Client: The site on LptA from Corallincola mixes greasy strand residues with polar and charged neighbors. How does a helical minibinder cover the first kind without stranding the second?

Consultant: That depends on the size and chemistry of each side chain. The structures and binding effects here are predictions, so they may be mistaken.

Client: The target is MNLKNRFTFSLVGLLLTTSASLSAVESDFNKEVRVDAKRQSIDIQKGIISFFDDVTVNQGTLQIFADTLQVEQSAGAGKEVLIAVGKPAKFSQVLESGQKMHAEAAEIRYRLADNTIQLTGAAVLTQQDSVVKGETIHYDIAKQKMVAESGTDKDDRVTTIFLPEQLQQQLGESKE
The starting binder is SEEEELEEFIEELEEEIRALEERLKRMMERAAENGGDEEEIAAIMDFIQEIGMLRLRLVLAKLQQPP

Backbone model:
Amino acid sequence: MNLKNRFTFSLVGLLLTTSASLSAVESDFNKEVRVDAKRQSIDIQKGIISFFDDVTVNQGTLQIFADTLQVEQSAGAGKEVLIAVGKPAKFSQVLESGQKMHAEAAEIRYRLADNTIQLTGAAVLTQQDSVVKGETIHYDIAKQKMVAESGTDKDDRVTTIFLPEQLQQQLGESKE
Amino acid sequence: SEEEELEEFIEELEEEIRALEERLKRMMERAAENGGDEEEIAAIMDFIQEIGMLRLRLVLAKLQQPP
Repeated sequence: MNLKNRFTFSLVGLLLTTSASLSAVESDFNKEVRVDAKRQSIDIQKGIISFFDDVTVNQGTLQIFADTLQVEQSAGAGKEVLIAVGKPAKFSQVLESGQKMHAEAAEIRYRLADNTIQLTGAAVLTQQDSVVKGETIHYDIAKQKMVAESGTDKDDRVTTIFLPEQLQQQLGESKE
Repeated sequence: SEEEELEEFIEELEEEIRALEERLKRMMERAAENGGDEEEIAAIMDFIQEIGMLRLRLVLAKLQQPP
């Protein structure tokens, strides 16, 4: 798979100044979902499709890298769970704002029903230039709220790193 | 707007999945009554895979939905 060639075809998109072409170029959800894996299995009774060994998912700028990827549907329609497991599993996307989002953990779990993401096992969430690290990161997309927790070892901590612009906001408080 | 397009896409996809699941249930019931030959089982497995891929697409679309 060659992402450079696909971006070149998007740039030929001077033809894509039309309204219909604009939606196809700018929105990831309209683009082809491509899954590459070495093996695939289906569990009929549980309604689970699984992909194994060097799994990649691509949809425009959205990328997932994992050792195993599952879509679990046993809880019914609208309650699907996406589970990516790896060393680490990785998720990335360029948001509509232009901000880059990157997440990695041993397990990335997305629950459709409550629109939440859980990162477990050496979790790292990067958005723009800010980084949050913990053993577990729970992100509620609808509420835009995040909770990060350390591991159980005494010396484990949650780490938060702000880049210079965000640090400037914090230092502005101390000026007064 | 793009948010309205995504919402409509999700609704259409959810409806499609529900309809396909109902068809799958009928296919599985028919196969159980007939003892399920190789062609019927293969068709069921292809159908289950199609639904699974649509569910992956639905999950990705919902993940991209703004709050």
Each mutant is compared with the reference, the best design so far. What happens with E21V, M53K and L63I in the binder?

Consultant: It ranks worse. In the reference, M53 rests on the target's F51, and L63 against its F91, Y110 and I117. Added charge or altered branching may suit these greasy patches poorly, but the mutant's placement is too uncertain to tell.

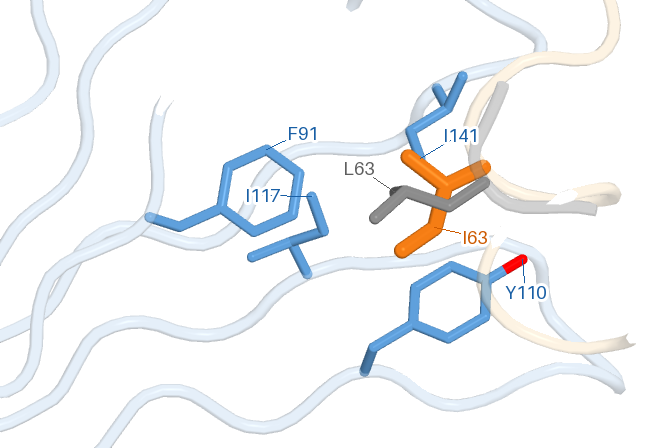
L63I is shown near the target's F91, Y110, I117 and I141, with the old side chain gray, the new one orange and target residues blue. These views use one predicted model apiece and draw its polar contacts as dashes; the description keeps to bonds found in a majority of the models.

Client: And L56F, L60Y and L63Y?

Consultant: That combination ranks far worse, with no reliable binding geometry. L56 normally meets the target's V71, and L60 its V33 and L62. Three aromatic rings may overfill the space the leucines occupy.

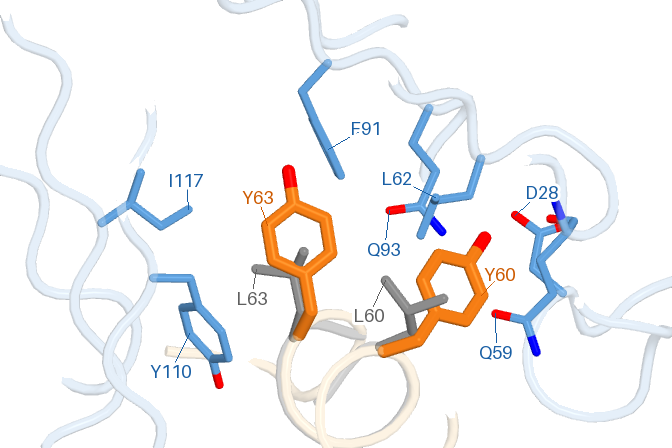
L63Y and L60Y are overlaid on the reference pose near the target's L62, F91 and Y110.

Client: What about L56V with Q64D?

Consultant: The pair ranks worse, and its position is unresolved. Q64 hydrogen-bonds to the target's Q59, Q93 and F29 backbone. Aspartate is shorter, cannot donate such bonds and may repel the target's D28, while valine may fall short of its V71.

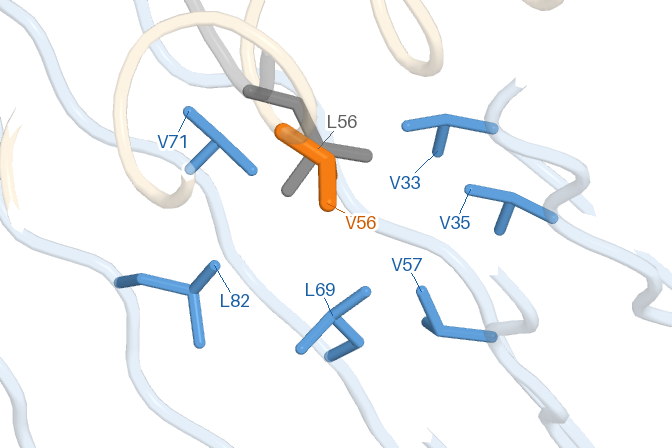
L56V appears among the target's V57, V71 and L82.

Client: How do L56I, L60M and Q64N fare?

Consultant: They rank worse too. The chemistry is largely preserved, so shape may matter: asparagine keeps the amide of Q64 with less reach. Without a trustworthy model, I cannot single out a cause.

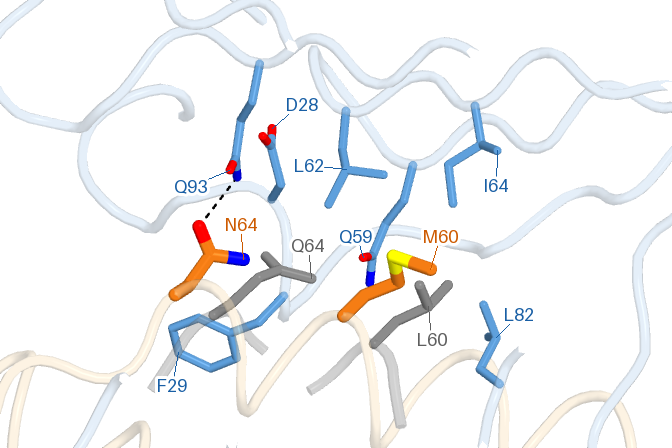
L60M and Q64N are drawn with the target's F29, Q59, L62 and Q93.

Client: Suppose we take Q49W, L60I and Q65D.

Consultant: This mutant ranks worse and has no clear placement. Q49 hydrogen-bonds to the target's Q40 and leans on its I42, which a bulky tryptophan may not manage. L60I reshapes a hydrophobic contact, while Q65 has no steady partner to lose.

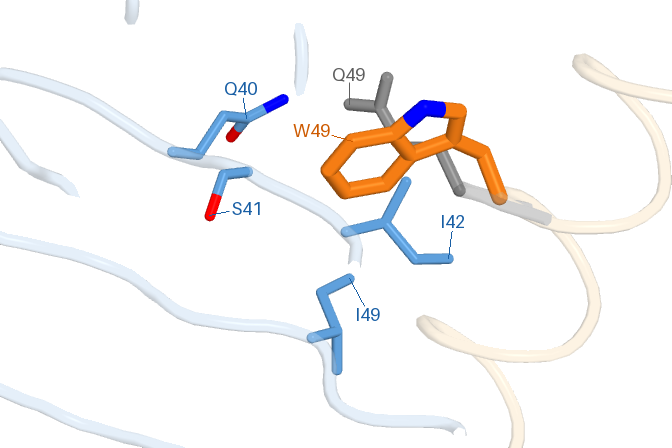
Q49W is shown beside the target's Q40, I42 and I49.

Client: What do R55L and L60I give?

Consultant: A mutant that ranks far worse, its orientation uncertain. R55 forms a salt bridge with the target's E80 and a hydrogen bond with its Q73. Leucine's side chain can make neither, though L60I may share responsibility.

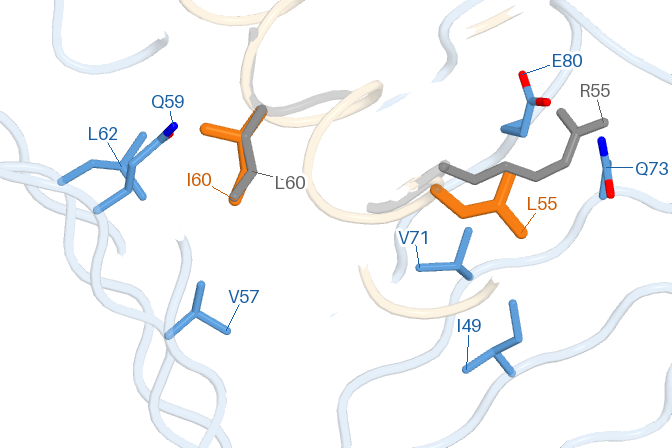
R55L and L60I appear with the target's L62, Q73 and E80.

Client: And E14I, Q49H and R57H?

Consultant: Together they rank better and become the reference. Where E14 has no steady contact, I14 lies on the target's A77 and G78, and the binder's I17 and R18 also reach that alanine. H57 keeps the arginine's contact with the target's V33 and its hydrogen bond to the F29 backbone, and trades the K31 backbone bond for one to Q59.

H49 touches the target's I49 instead of Q40 and I42, and the binder's M53 leaves the target's F51. The added loop coverage may help, but no mutation is tested alone.

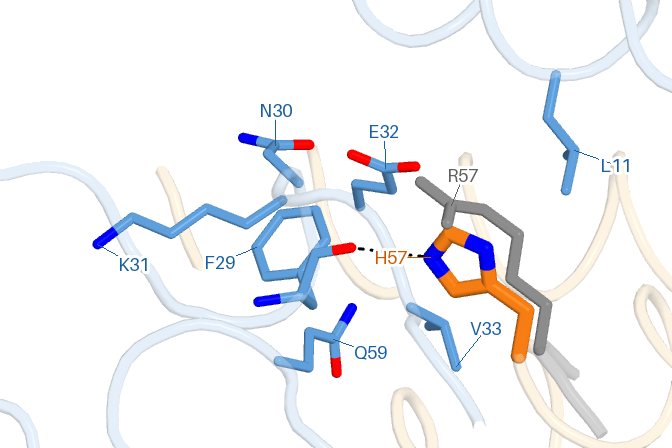
R57H is drawn near the target's F29, K31, V33 and Q59.

Client: From there, what about M28F and L63R?

Consultant: They rank far worse, yielding no dependable complex. M28 touches the target's I44, and L63 sits against its F91, Y110 and I117. As with isoleucine and tyrosine, arginine may fit that patch less well than leucine, and it brings a charge.

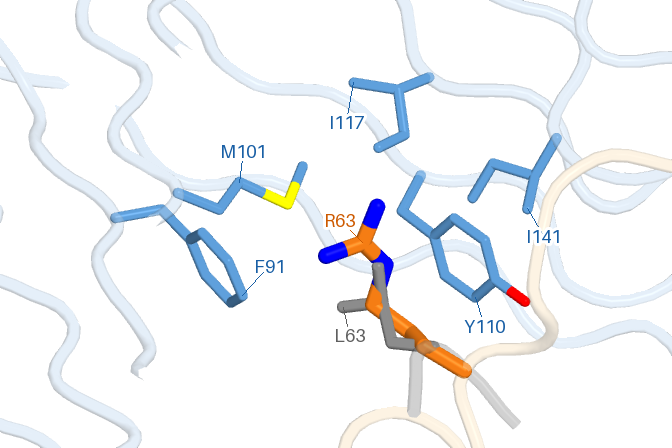
L63R is overlaid on the reference pose near the target's F91, Y110 and I117.

Client: Where do V59A and A61G land?

Consultant: That pair ranks worse. V59 touches the target's L82 and Y110; alanine keeps Y110 and picks up L112 but loses L82. G61 gives up a marginal contact with the target's F29. Thinner packing or glycine's tendency to loosen helices could explain it.

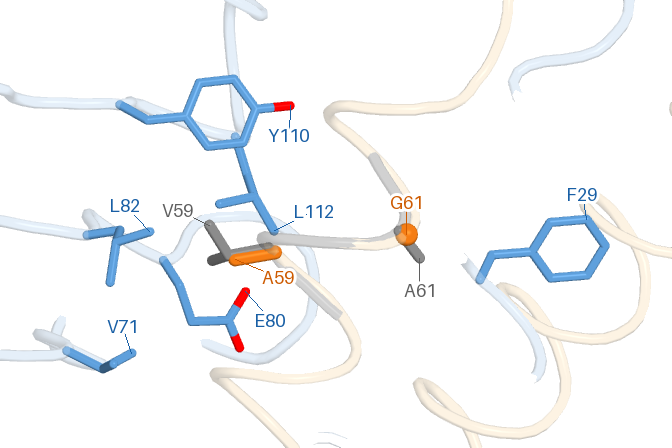
V59A and A61G appear with the target's F29, L82, Y110 and L112.

Client: How about K62I and Q64V?

Consultant: The result ranks far worse and cannot be placed reliably. K62 lies along the target's Y110, L112 and N115. Valine removes the hydrogen-bonding amide of Q64, and both replacements branch near the backbone, which helices tend to disfavor.

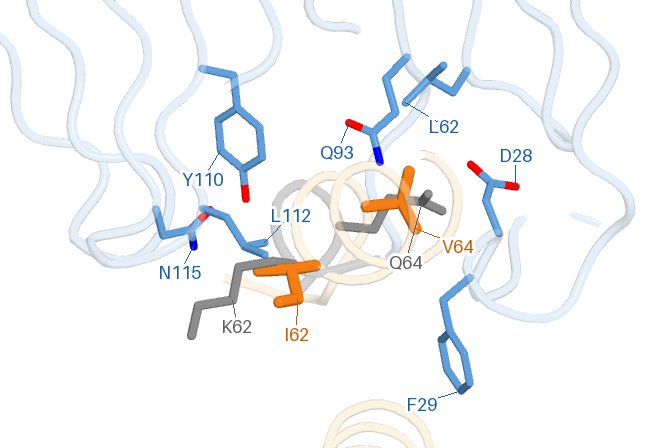
Q64V and K62I are shown near the target's F29, Q93, Y110 and N115.

Client: What follows from E2L, L6I and E21Q?

Consultant: It ranks far worse, with unresolved geometry. E2L removes a like charge near the target's E96, but also a hydrogen bond to its S27. L6 rests on the target's F29, and E21 only grazes the surface. These contacts do not readily explain so large a drop.

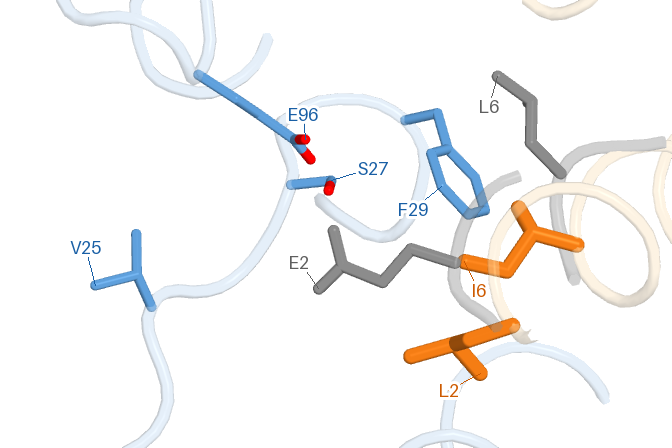
E2L and L6I are overlaid on the reference pose near the target's S27, F29 and E96.

Client: And E50K with A61L?

Consultant: Those rank far worse, with no credible placement. E50 has no steady target partner, and A61 just brushes the target's F29. Leucine might crowd that spot, or the charge reversal might matter.

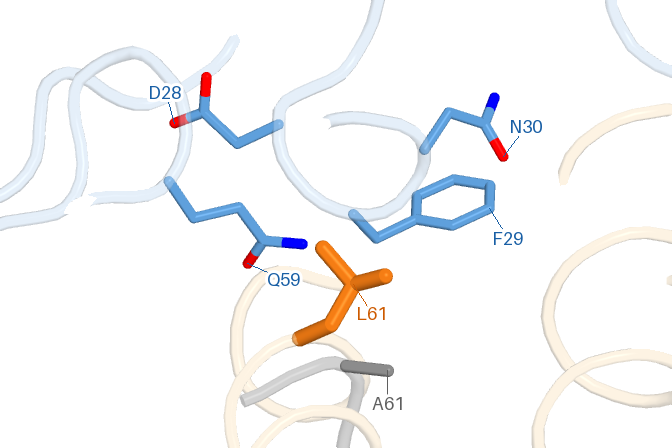
A61L is overlaid on the reference pose beside the target's D28, F29 and N30.

Client: What happens with I14L and E50M?

Consultant: This one also ranks far worse, its placement uncertain. Leucine might fit the target's A77 and G78 differently from isoleucine, but E50 is again replaced, so the cause stays open.

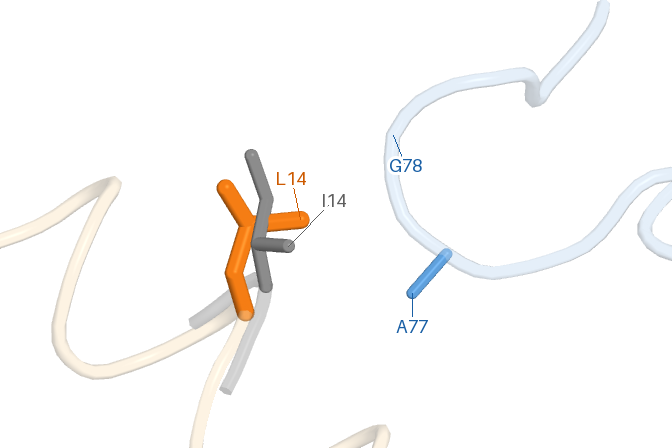
I14L is drawn beside the target's A77 and G78.

Client: Then H57W and K62L?

Consultant: They rank far worse, without a dependable structure. Tryptophan may be too large to preserve the hydrogen bonds from H57 to the target's F29 backbone and Q59. Leucine, like isoleucine earlier, lacks the reach and charge of K62.

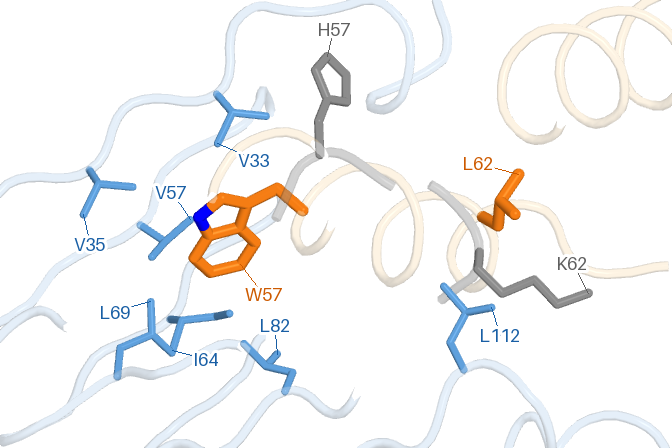
H57W and K62L are overlaid on the reference pose near the target's V33, V57 and L112.

Client: What of F9S, E50L and L60F?

Consultant: The trio ranks far worse, and its new contacts are unknown. Serine removes the ring that F9 lays on the target's L15 and F29. Phenylalanine, like the other replacements for L60, may match the target's V33 and L62 less well.

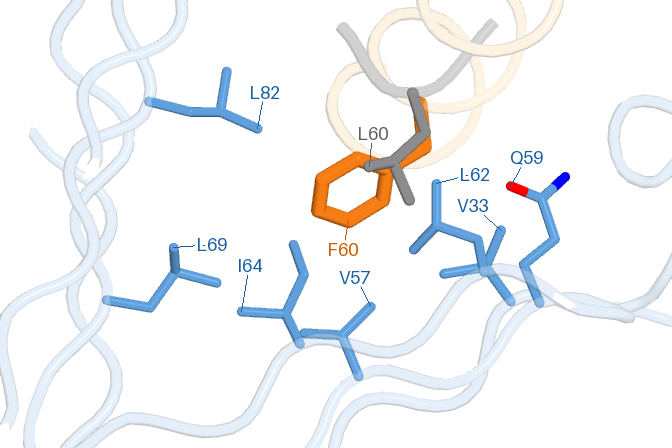
L60F appears among the target's V33, L62 and I64.

Client: And I14S with E50V?

Consultant: That mutant ranks far worse. S14 loses the target's A77 and G78, and the binder's I17 and R18 leave that loop too, suggesting that isoleucine helps hold it. V50 finds no steady partner. Every mutant lacking E50 drops sharply, although each carries other changes.

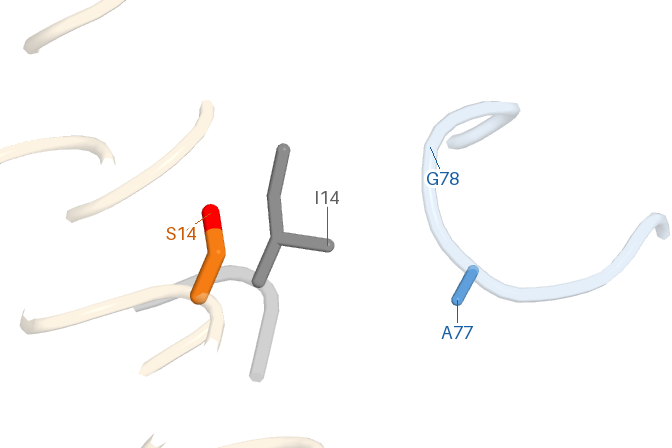
I14S is shown next to the target's A77 and G78.

Client: How do I48A and P67Q compare?

Consultant: They rank better and are carried forward. I48 touches the target's I42, I44 and G47, whereas alanine keeps only I44. P67 rests on the target's I141 and Q144; glutamine keeps I141 and hydrogen-bonds to N115.

The binder's H49 now bonds to the target's Q40, and M53 meets its I49 and F51. Less bulk may let the helix settle, or the new polar contact may help.

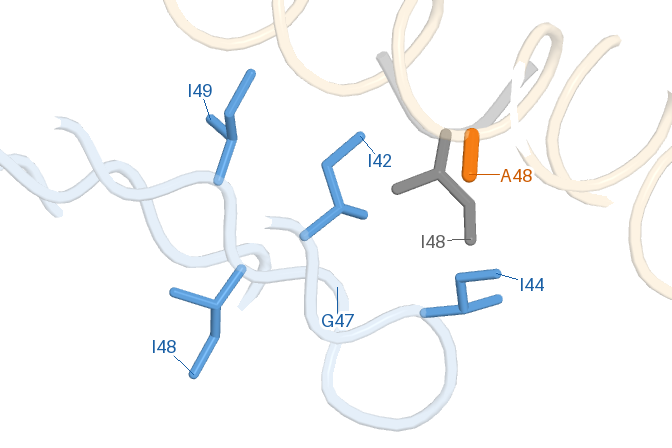
I48A is drawn with the target's I42, I44 and G47.

Client: Which design is best overall?

Consultant: This one, carrying E14I, I48A, Q49H, R57H and P67Q. It ranks far better than the start, with a confidently predicted interface.
Its sequence is SEEEELEEFIEELIEEIRALEERLKRMMERAAENGGDEEEIAAIMDFAHEIGMLRLHLVLAKLQQPQ

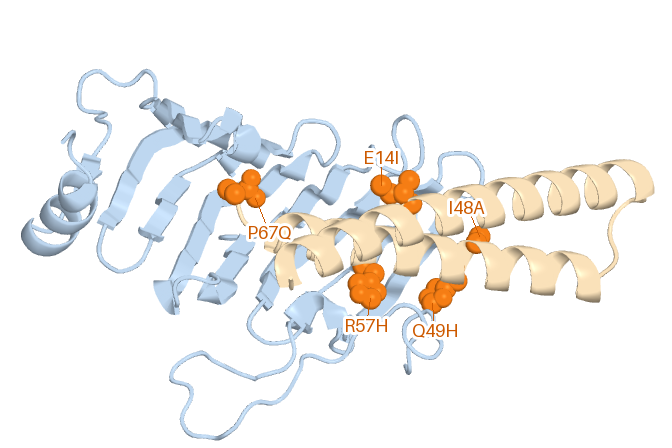
The final complex has the target pale blue, the binder pale orange and the changed side chains as orange spheres.

Client: So what does this target want?

Consultant: The predictions favor a hydrophobic stripe on the binder's second helix: leucines at 56, 60 and 63 and valine at 59, covering the target's V33, L62, V71, L82, F91 and Y110. Polar residues border it, with R55 pairing with the target's E80, H57 and Q64 bonding to its F29 backbone and Q59, and K62 and Q67 reaching its N115. The binder's H49 meets the target's Q40, beside a small A48.

On the first helix, they favor L6 and F9 against the target's F29, and I14 against its A77 and G78. They argue against aromatic bulk or charge in the stripe, shortening Q64, making the polar border greasy, and replacing E50. Since the mutations come in groups, each single preference remains an inference.